The target was a DUF5776 domain-containing protein from Intestinibacter.

Target sequence: MASKTEYLRIISDSVNIHSSADFNSSSVVGKVKKGDVFTIAQKIERTGTDMYKLKSGVYITASTKYVEVFER

Starting antibody Fv, numbered sequentially along each chain: VH: EVQLVQSGAEVKKPGESLKISCKGSGYSITDSVIGWVRQMPGKGLEWMGIILVVDSLARYSPSFQGQVTISADKSISTAYLQWSSLKASDTAMYYCARQSILGGKLALDIWGQGTMVTVSS VL: DIQMTQSPSTLSASVGDRVTITCRASQSISNSLAWYQQRPGKAPKLLIYKASSLQSGVPSRFSGSGSGTEFTLTISSLQPDDFATYYCQHSSGYLGPYTFGQGTKVEIK

Here is the predicted structure of the unmutated complex.
């Protein structure tokens, strides 16, 4: 049975990448850009906007303004 | 022991292609960011670019954009640096290194032994 | 592009000396700065990350300081194994770009 893997694509011009599951400016480690695709490891539920933990170990907004989720 | 093991030294002529490798030993590089660094003979270190292996997402230094291709094969825990047409000025030592992101570190904490590439007529 | 400038380019010192190497960034990189040591014929080795954090297994005689645009690597008492070339590197972005300084060679006086 093939495993399902979720991905996200960046749909805005750029979006922050975080070293922790928060939106504080102190956790920003860089930006990624429109068209970039990342493998999702986990969804992190939060008060307010949720985040995704990526398989690489960094965090990104779950807001559909910035990312779209898909399966392959 | 966690290591990055690079392919052996290469002696090539101008115009030839080349693909050198960097393989994780004692761990899988699949979830890692792997960087490539050039050191020309007697010169300093130059960051060439990186790849996030799991997503095959490569980024390049402006000085190397279009000059090399960085790729990976996650099924065999191996990253690659590739030239389509070597120049004599590509003669250098090439290192691969793992980027650590733990605690926002963003530093190259494990280095391969280097691959010497010599390009001469 | 962020340029990294090290000074001095070469430094002569004796065992036991206190050695200071400076790295300047062309624009603020906060504390996103690493220091590497490269002994002759060897691969580089991470010493300091986030400007002042000591990498595991690195002797405590090495220390880093600074933030913004000016950073310093200090060796409190130089040892025979410390004759090497030292590089700073900014790392202020996930997936780069990163830039190395030109290096500082520490030689036996």
């Amino acid at each position: 049975m093939a495993s399902k893997t979720e991905y996200l694509r960046i749909i805005s011009d750029s979006v922050n990448i975080h070293s922790s599951a928060d939106f504080n400016s102190s956790s920003v480690v860089g930006k990624v850009k429109k068209g970039d695709v990342f493998t999702i490891a986990q969804k992190i539920e939060r008060t307010g906007t949720d985040m995704y933990k990526l398989k690489s170990g960094v965090y990104i907004t779950a807001s559909t303004k910035y990312v779209e989720v898909f399966e392959r | 022991e966690v290591q990055l093991v690079q392919s052996g030294a290469e002696v090539k002529k101008p115009g030839e292609s080349l693909k050198i490798s960097c393989k994780g030993s004692g761990y899988s590089i699949t979830d890692s960011v792997i960087g490539w660094v050039r050191q020309m003979p007697g010169k300093g270190l130059e960051w060439m670019g990186i790849i996030l292996v799991v997503d095959s997402l490569a980024r390049y230094s402006p000085s190397f954009q279009g000059q090399v291709t960085i790729s990976a094969d996650k099924s065999i825990s191996t990253a690659y640096l590739q030239w389509s047409s070597l120049k004599a000025s590509d003669t250098a030592m090439y290192y691969c290194a793992r980027q650590s992101i733990l605690g926002g570190k963003l530093a190259l904490d494990i280095w391969g032994q280097g691959t010497m590439v010599t390009v001469s007529s | 592009d962020i340029q990294m400038t090290q000074s001095p380019s070469t430094l002569s010192a004796s065992v036991g000396d206190r050695v200071t190497i400076t790295c300047r960034a062309s624009q603020s990189i906060s504390n996103s700065l690493a220091w590497y040591q490269q002994r002759p014929g060897k691969a580089p080795k991470l010493l300091i990350y986030k400007a002042s954090s000591l990498q595991s297994g690195v002797p405590s005689r090495f220390s880093g300081s600074g933030s913004g645009t000016e950073f310093t690597l200090t060796i409190s008492s130089l040892q025979p194994d410390d004759f090497a070339t030292y590089y700073c590197q900014h790392s202020s972005g996930y997936l780069g770009p990163y830039t190395f300084g030109q290096g500082t060679k520490v030689e036996i006086k």

All structures and binding effects here came from computational prediction, and none was measured in a lab.

Looking at heavy-chain D55S, the predicted binding verdict was strongly unfavorable. In the parent, this CDR-H2 aspartate lay against target F38 and hydrogen-bonded to target T39, including its backbone. The serine design could not be placed reliably on the target. Serine is shorter and uncharged, so it probably could not reproduce the carboxylate's hydrogen bonds.

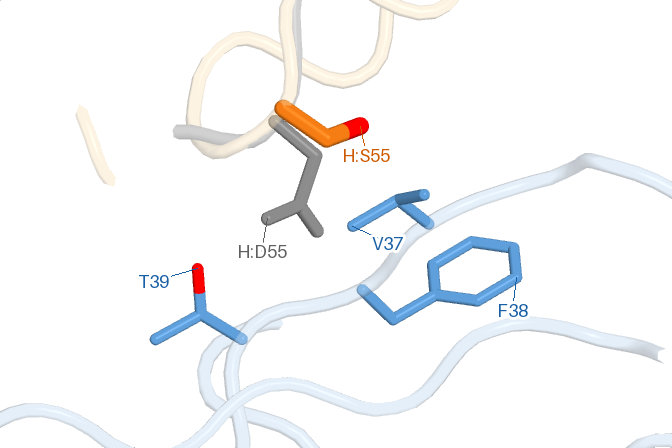
Heavy-chain D55S laid onto the parent's pose near target V37, F38 and T39, with the old side chain gray, the new one orange and target residues blue. Here and below, any dashes link polar atoms that lie close in one sampled model; only those that persist from model to model count as bonds in the text.

Given light-chain Y94K, the design was expected to fall far short of the parent in binding. The CDR-L3 tyrosine had rested on target I17, V29 and V58, hydrogen-bonded to target S56, and paired its backbone with that of target V29. With lysine, no dependable binding mode emerged. A flexible, charged side chain was presumably a poor replacement for a ring on this hydrophobic patch.

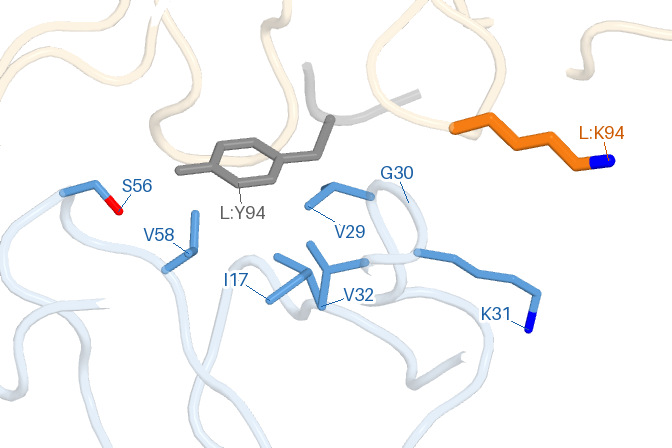
Light-chain Y94K superimposed on the parent's pose, with target I17, V29, S56 and V58 among the residues drawn.

The modelled interaction made by the heavy-chain I101L design lost strength against the parent. Isoleucine in CDR-H3 had sat against target G57, while leucine made no consistent contact. Heavy-chain L102 picked up target S19 and V29, and light-chain Y94 reached target V32, but heavy-chain D31 lost its salt bridge to target K55 and heavy-chain L106 left target V29. Moving the side chain's branch point apparently shifted the fit well beyond this position.

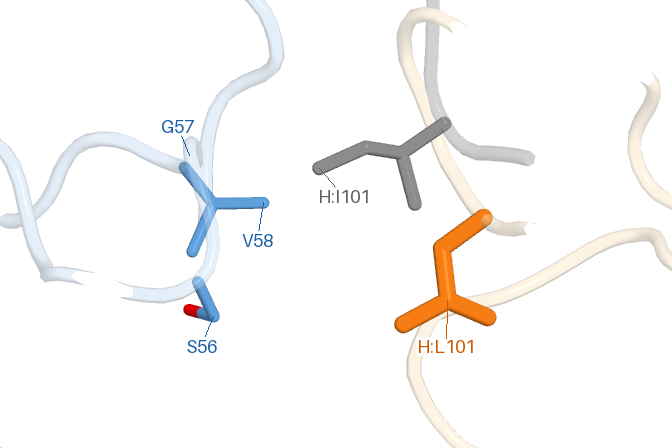
Heavy-chain I101L beside target S56, G57 and V58.

The sequence containing heavy-chain I101F was predicted to bind much more loosely. Phenylalanine leaned on target V58 instead of G57, and light-chain Y94 gained contact with target V32 and F38. The new contacts did not explain the loss. Since leucine also failed, the site seemed to favor isoleucine's particular shape over hydrophobicity in general.

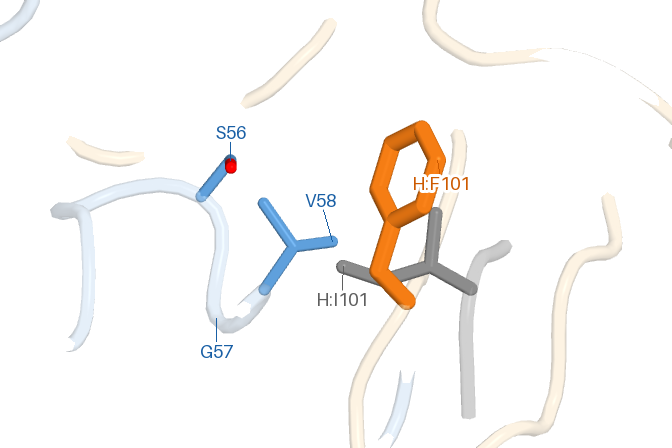
Heavy-chain I101F with target S56, G57 and V58.

For heavy-chain D31G+L52I+L57F, the computed verdict was a large loss in binding. Heavy-chain D31, in CDR-H1, had formed a salt bridge with target K55. In CDR-H2, L52 had touched target F38 and S56, and L57 had touched target D36 and F38. The design had no trustworthy pose. It removed a charge pair and reshaped both leucines around target F38 at once, so no single substitution could be blamed.

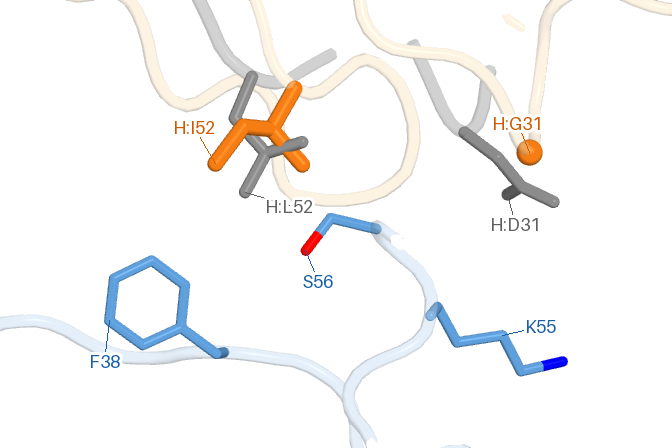
Heavy-chain L52I and D31G shown with target F38, K55 and S56.

Engineered into the parent, heavy-chain V54E greatly loosened predicted binding. This CDR-H2 valine had nestled against target K55. Glutamate might look like a natural partner for lysine, but the design found no convincing placement. Valine may have supplied a compact nonpolar contact that glutamate could not, and a second acid next to heavy-chain D55 may also have been costly.

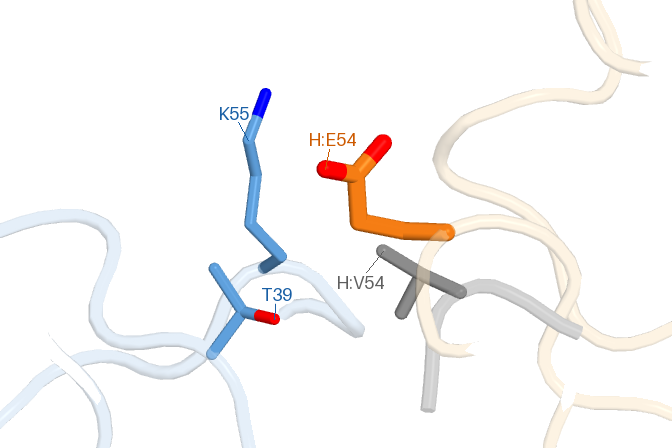
Heavy-chain V54E near target T39 and K55.

With heavy-chain L106M, the predicted binding verdict was unfavorable. The CDR-H3 leucine had pressed against target V29, whereas methionine held no lasting contact. Light-chain Y94 gained target V32, but heavy-chain D31 came away from target K55 and heavy-chain I101 from target G57. The branched leucine probably braced the loop better than the more flexible methionine.

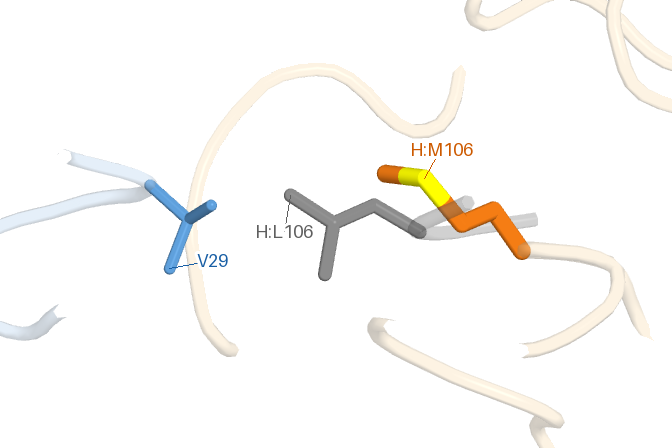
Heavy-chain L106M next to target V29.

Given heavy-chain D31N, the design was expected to surpass the parent in binding, and it became the new parent. Asparagine stayed against target K55 without the salt bridge, and heavy-chain I101 added a contact with target V58. The charge pair was evidently dispensable. Exposed salt bridges often contribute little because both partners are well hydrated when apart, and the neutral amide may have let CDR-H3 settle better.

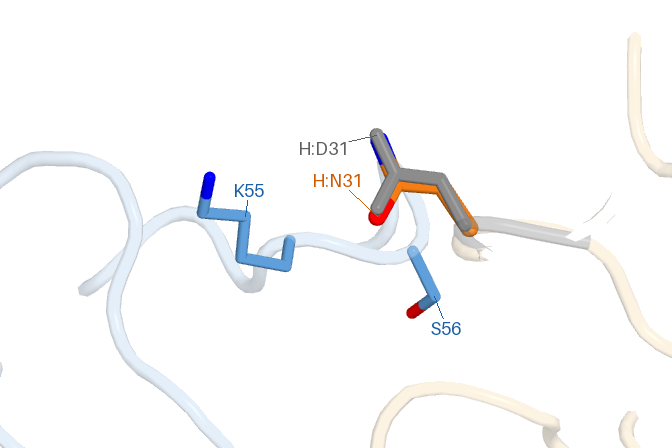
Heavy-chain D31N alongside target K55 and S56.

The computed interaction of the heavy-chain L52Y+L57I+R59H design was far weaker than the parent's. Both leucines had contacted target F38, and heavy-chain R59, also in CDR-H2, had made a salt bridge with target D36 while sitting near the like-charged target K33. No reliable complex was obtained. Histidine is short and mostly neutral, so it would probably have given up that bridge, but the three effects could not be separated.

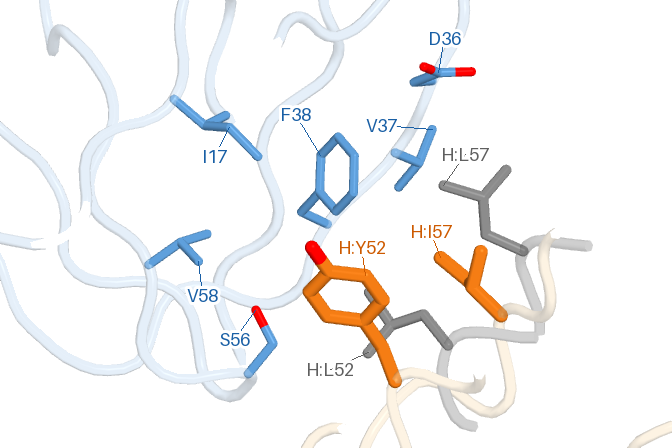
Heavy-chain L52Y and L57I with nearby target residues, including D36, F38 and S56.

The sequence combining heavy-chain L52Y with light-chain G96S+Y98F was predicted to bind more tightly, and all three substitutions were carried forward. Heavy-chain Y52 kept the contact with target F38 but not the one with S56. In light-chain CDR-L3, position 96 made no regular target contact before or after, while position 98 went from none to grazing target V29. Aromatic packing or a better-set loop could have helped, though neither was isolated. Tyrosine at heavy-chain 52 was at least tolerable, which pointed suspicion for the previous design toward L57I, R59H or the combination.

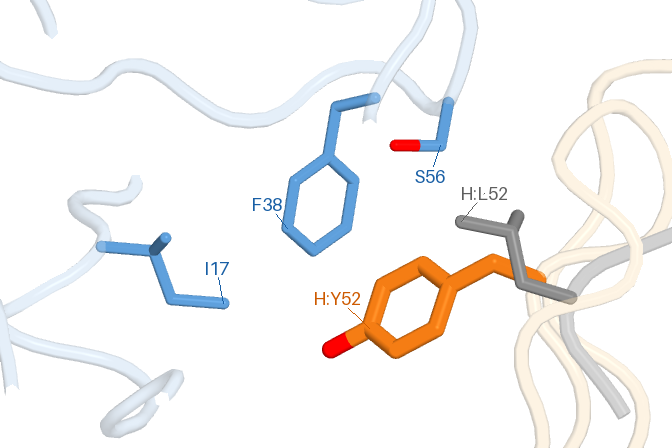
Heavy-chain L52Y near target I17, F38 and S56.

For heavy-chain D55M, the prediction was a large loss in binding. Aspartate's contacts with target F38 and T39 gave way to an uncertain pose. Methionine could in principle cover an aromatic ring, but it is a poor hydrogen-bond partner, suggesting that the polar link to target T39 was the important part.

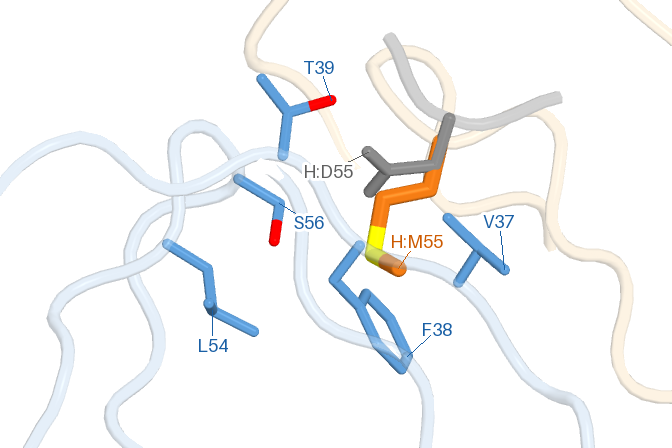
Heavy-chain D55M overlaid on the parent's pose, with target residues including V37, F38 and T39.

Introduced into the parent, heavy-chain R59K tightened predicted binding, and this design took over as the parent. Lysine kept the salt bridge with target D36 and remained close to target K33, just as arginine had. The contacts therefore did not explain the gain, although the slimmer side chain may have fitted more easily between an opposite and a like charge.

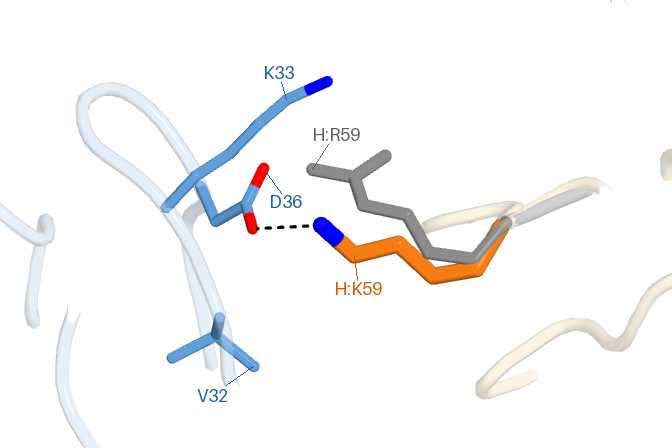
Heavy-chain R59K with target V32, K33 and D36.

Looking at heavy-chain D55H, the computed effect on binding was very unfavorable. The design no longer had a well-defined position on the target. Histidine can form hydrogen bonds, but its bulkier, largely uncharged ring probably could not meet target T39 with aspartate's geometry while fitting against target F38.

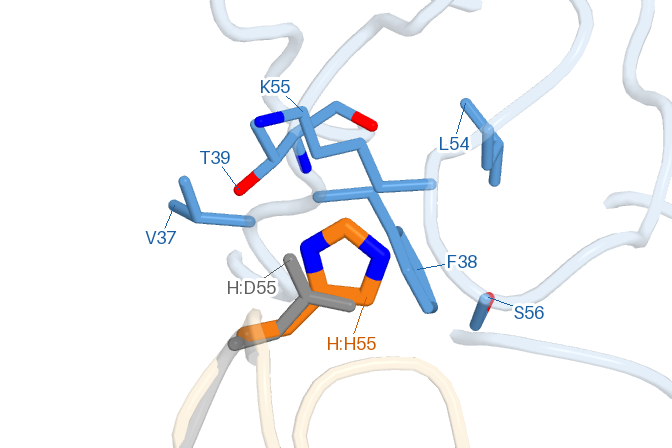
Heavy-chain D55H placed on the parent's pose, with target F38, T39 and their neighbors.

With light-chain G93N, the design was expected to fall short of the parent in binding. This CDR-L3 glycine had skimmed the target from V28 through K31, while asparagine made no stable contact. The neighboring light-chain Y94, which in this parent rested on target S25 and V28, lost both contacts. Glycine likely allowed a close approach or a backbone turn that a side chain disturbed.

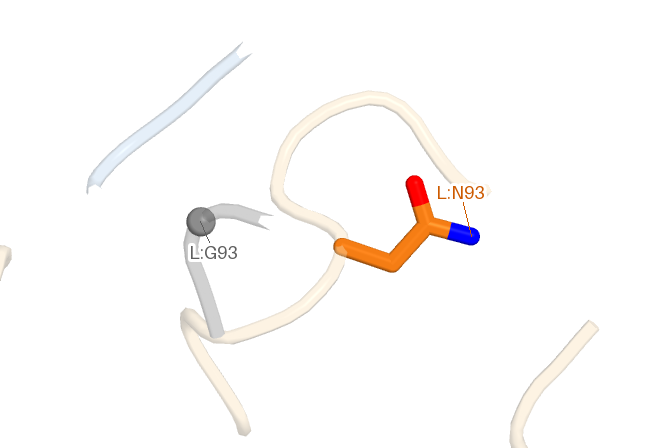
Light-chain G93N with the parent laid onto the new pose, where no target residue was close enough to draw.

The modelled interaction made by the design with heavy-chain N31D+L57T plus light-chain G93D lost a great deal of strength. In the parent, heavy-chain N31 had brushed target K55 and S56, heavy-chain L57 had covered target D36 and F38, and light-chain G93 had lain lightly along target V28 through K31. No credible pose remained. Each change was suspect, since the design reversed an earlier gain, shrank a hydrophobic contact and again replaced the glycine, but their shares of the loss were unknown.

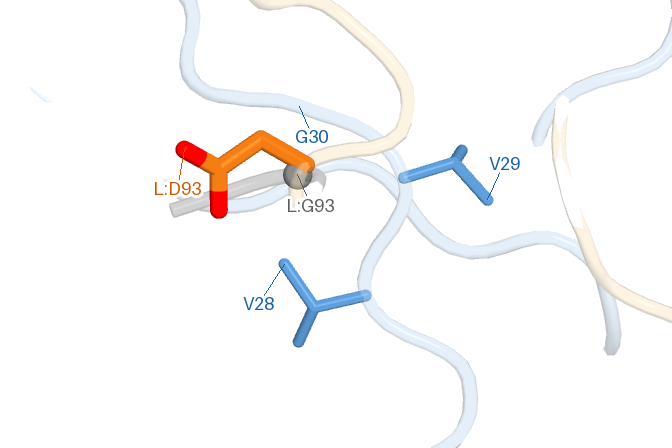
Light-chain G93D superimposed on the parent's pose beside target V28, V29 and G30.

The sequence containing heavy-chain D55L was computed to bind far more loosely, with no dependable placement on the target. Leucine is branched much like aspartate and might still have lain against target F38, but its side chain cannot hydrogen-bond to target T39. Similar shape was apparently not enough.

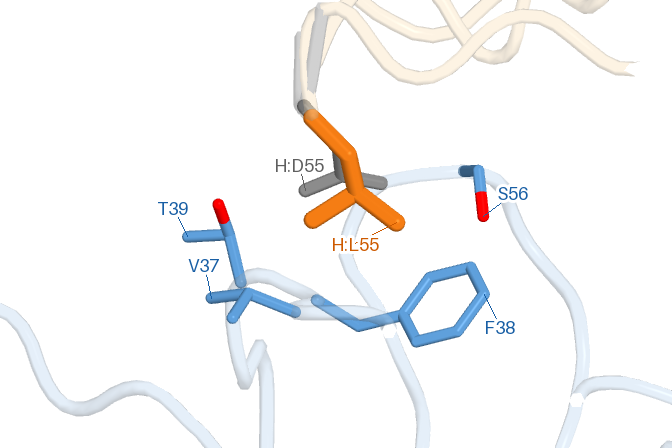
Heavy-chain D55L laid onto the parent's pose near target V37, F38, T39 and S56.

For heavy-chain D55W, the predicted verdict was a large loss in binding. Here too the complex could not be modelled with confidence. The large indole probably crowded the spot where aspartate met target F38 and T39, and like the other replacements it lacked the carboxylate.

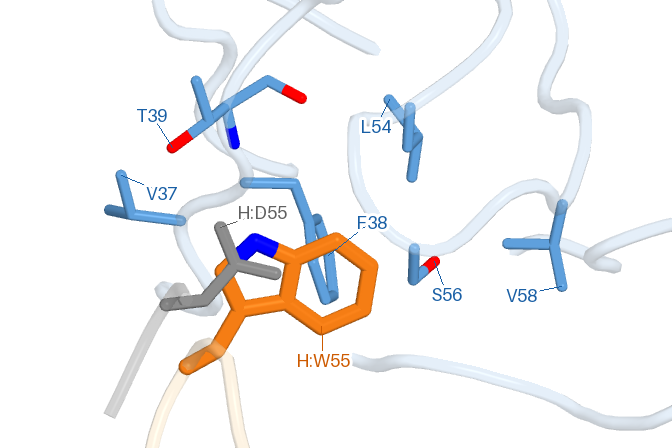
Heavy-chain D55W among target residues including F38, T39 and S56.

The best design overall carried heavy-chain D31N+L52Y+R59K and light-chain G96S+Y98F. It was predicted to bind far better than the starting Fv, with a confidently modelled interface.

Final sequence: VH: EVQLVQSGAEVKKPGESLKISCKGSGYSITNSVIGWVRQMPGKGLEWMGIIYVVDSLAKYSPSFQGQVTISADKSISTAYLQWSSLKASDTAMYYCARQSILGGKLALDIWGQGTMVTVSS VL: DIQMTQSPSTLSASVGDRVTITCRASQSISNSLAWYQQRPGKAPKLLIYKASSLQSGVPSRFSGSGSGTEFTLTISSLQPDDFATYYCQHSSGYLSPFTFGQGTKVEIK

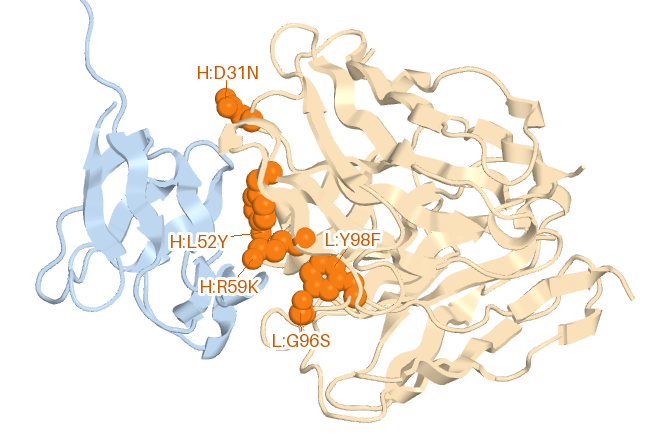
The whole final complex, with the target pale blue, the binder pale orange and the side chains that differ from the start as orange spheres.

The predictions favored a heavy-chain CDR-H2 closely matched to target D36, F38 and T39. The clearest requirement was aspartate at heavy-chain 55, hydrogen-bonding to target T39, where serine, methionine, histidine, leucine and tryptophan all fared badly. Around it, they favored heavy-chain Y52 and L57 on target F38, a small nonpolar V54 on target K55, and lysine at heavy-chain 59 paired with target D36. The evidence for Y52 and L57 came only from combined substitutions.

Elsewhere, the models preferred branched hydrophobic residues in heavy-chain CDR-H3, with I101 ending up on target S19 and L106 on target V29. The final loop also hydrogen-bonded to target S19 through the heavy-chain G104 backbone, and to the target S26 backbone through heavy-chain K105, though neither position was varied. The light chain did best with glycine at 93 and tyrosine at 94, the latter against target S25 and V28.

The predictions argued against swapping the CDR-H3 hydrophobes even for close relatives, adding a side chain at light-chain 93, or putting lysine at light-chain 94. They also discouraged aiming acids at target K55, since valine beat glutamate at heavy-chain 54 and asparagine beat aspartate at heavy-chain 31.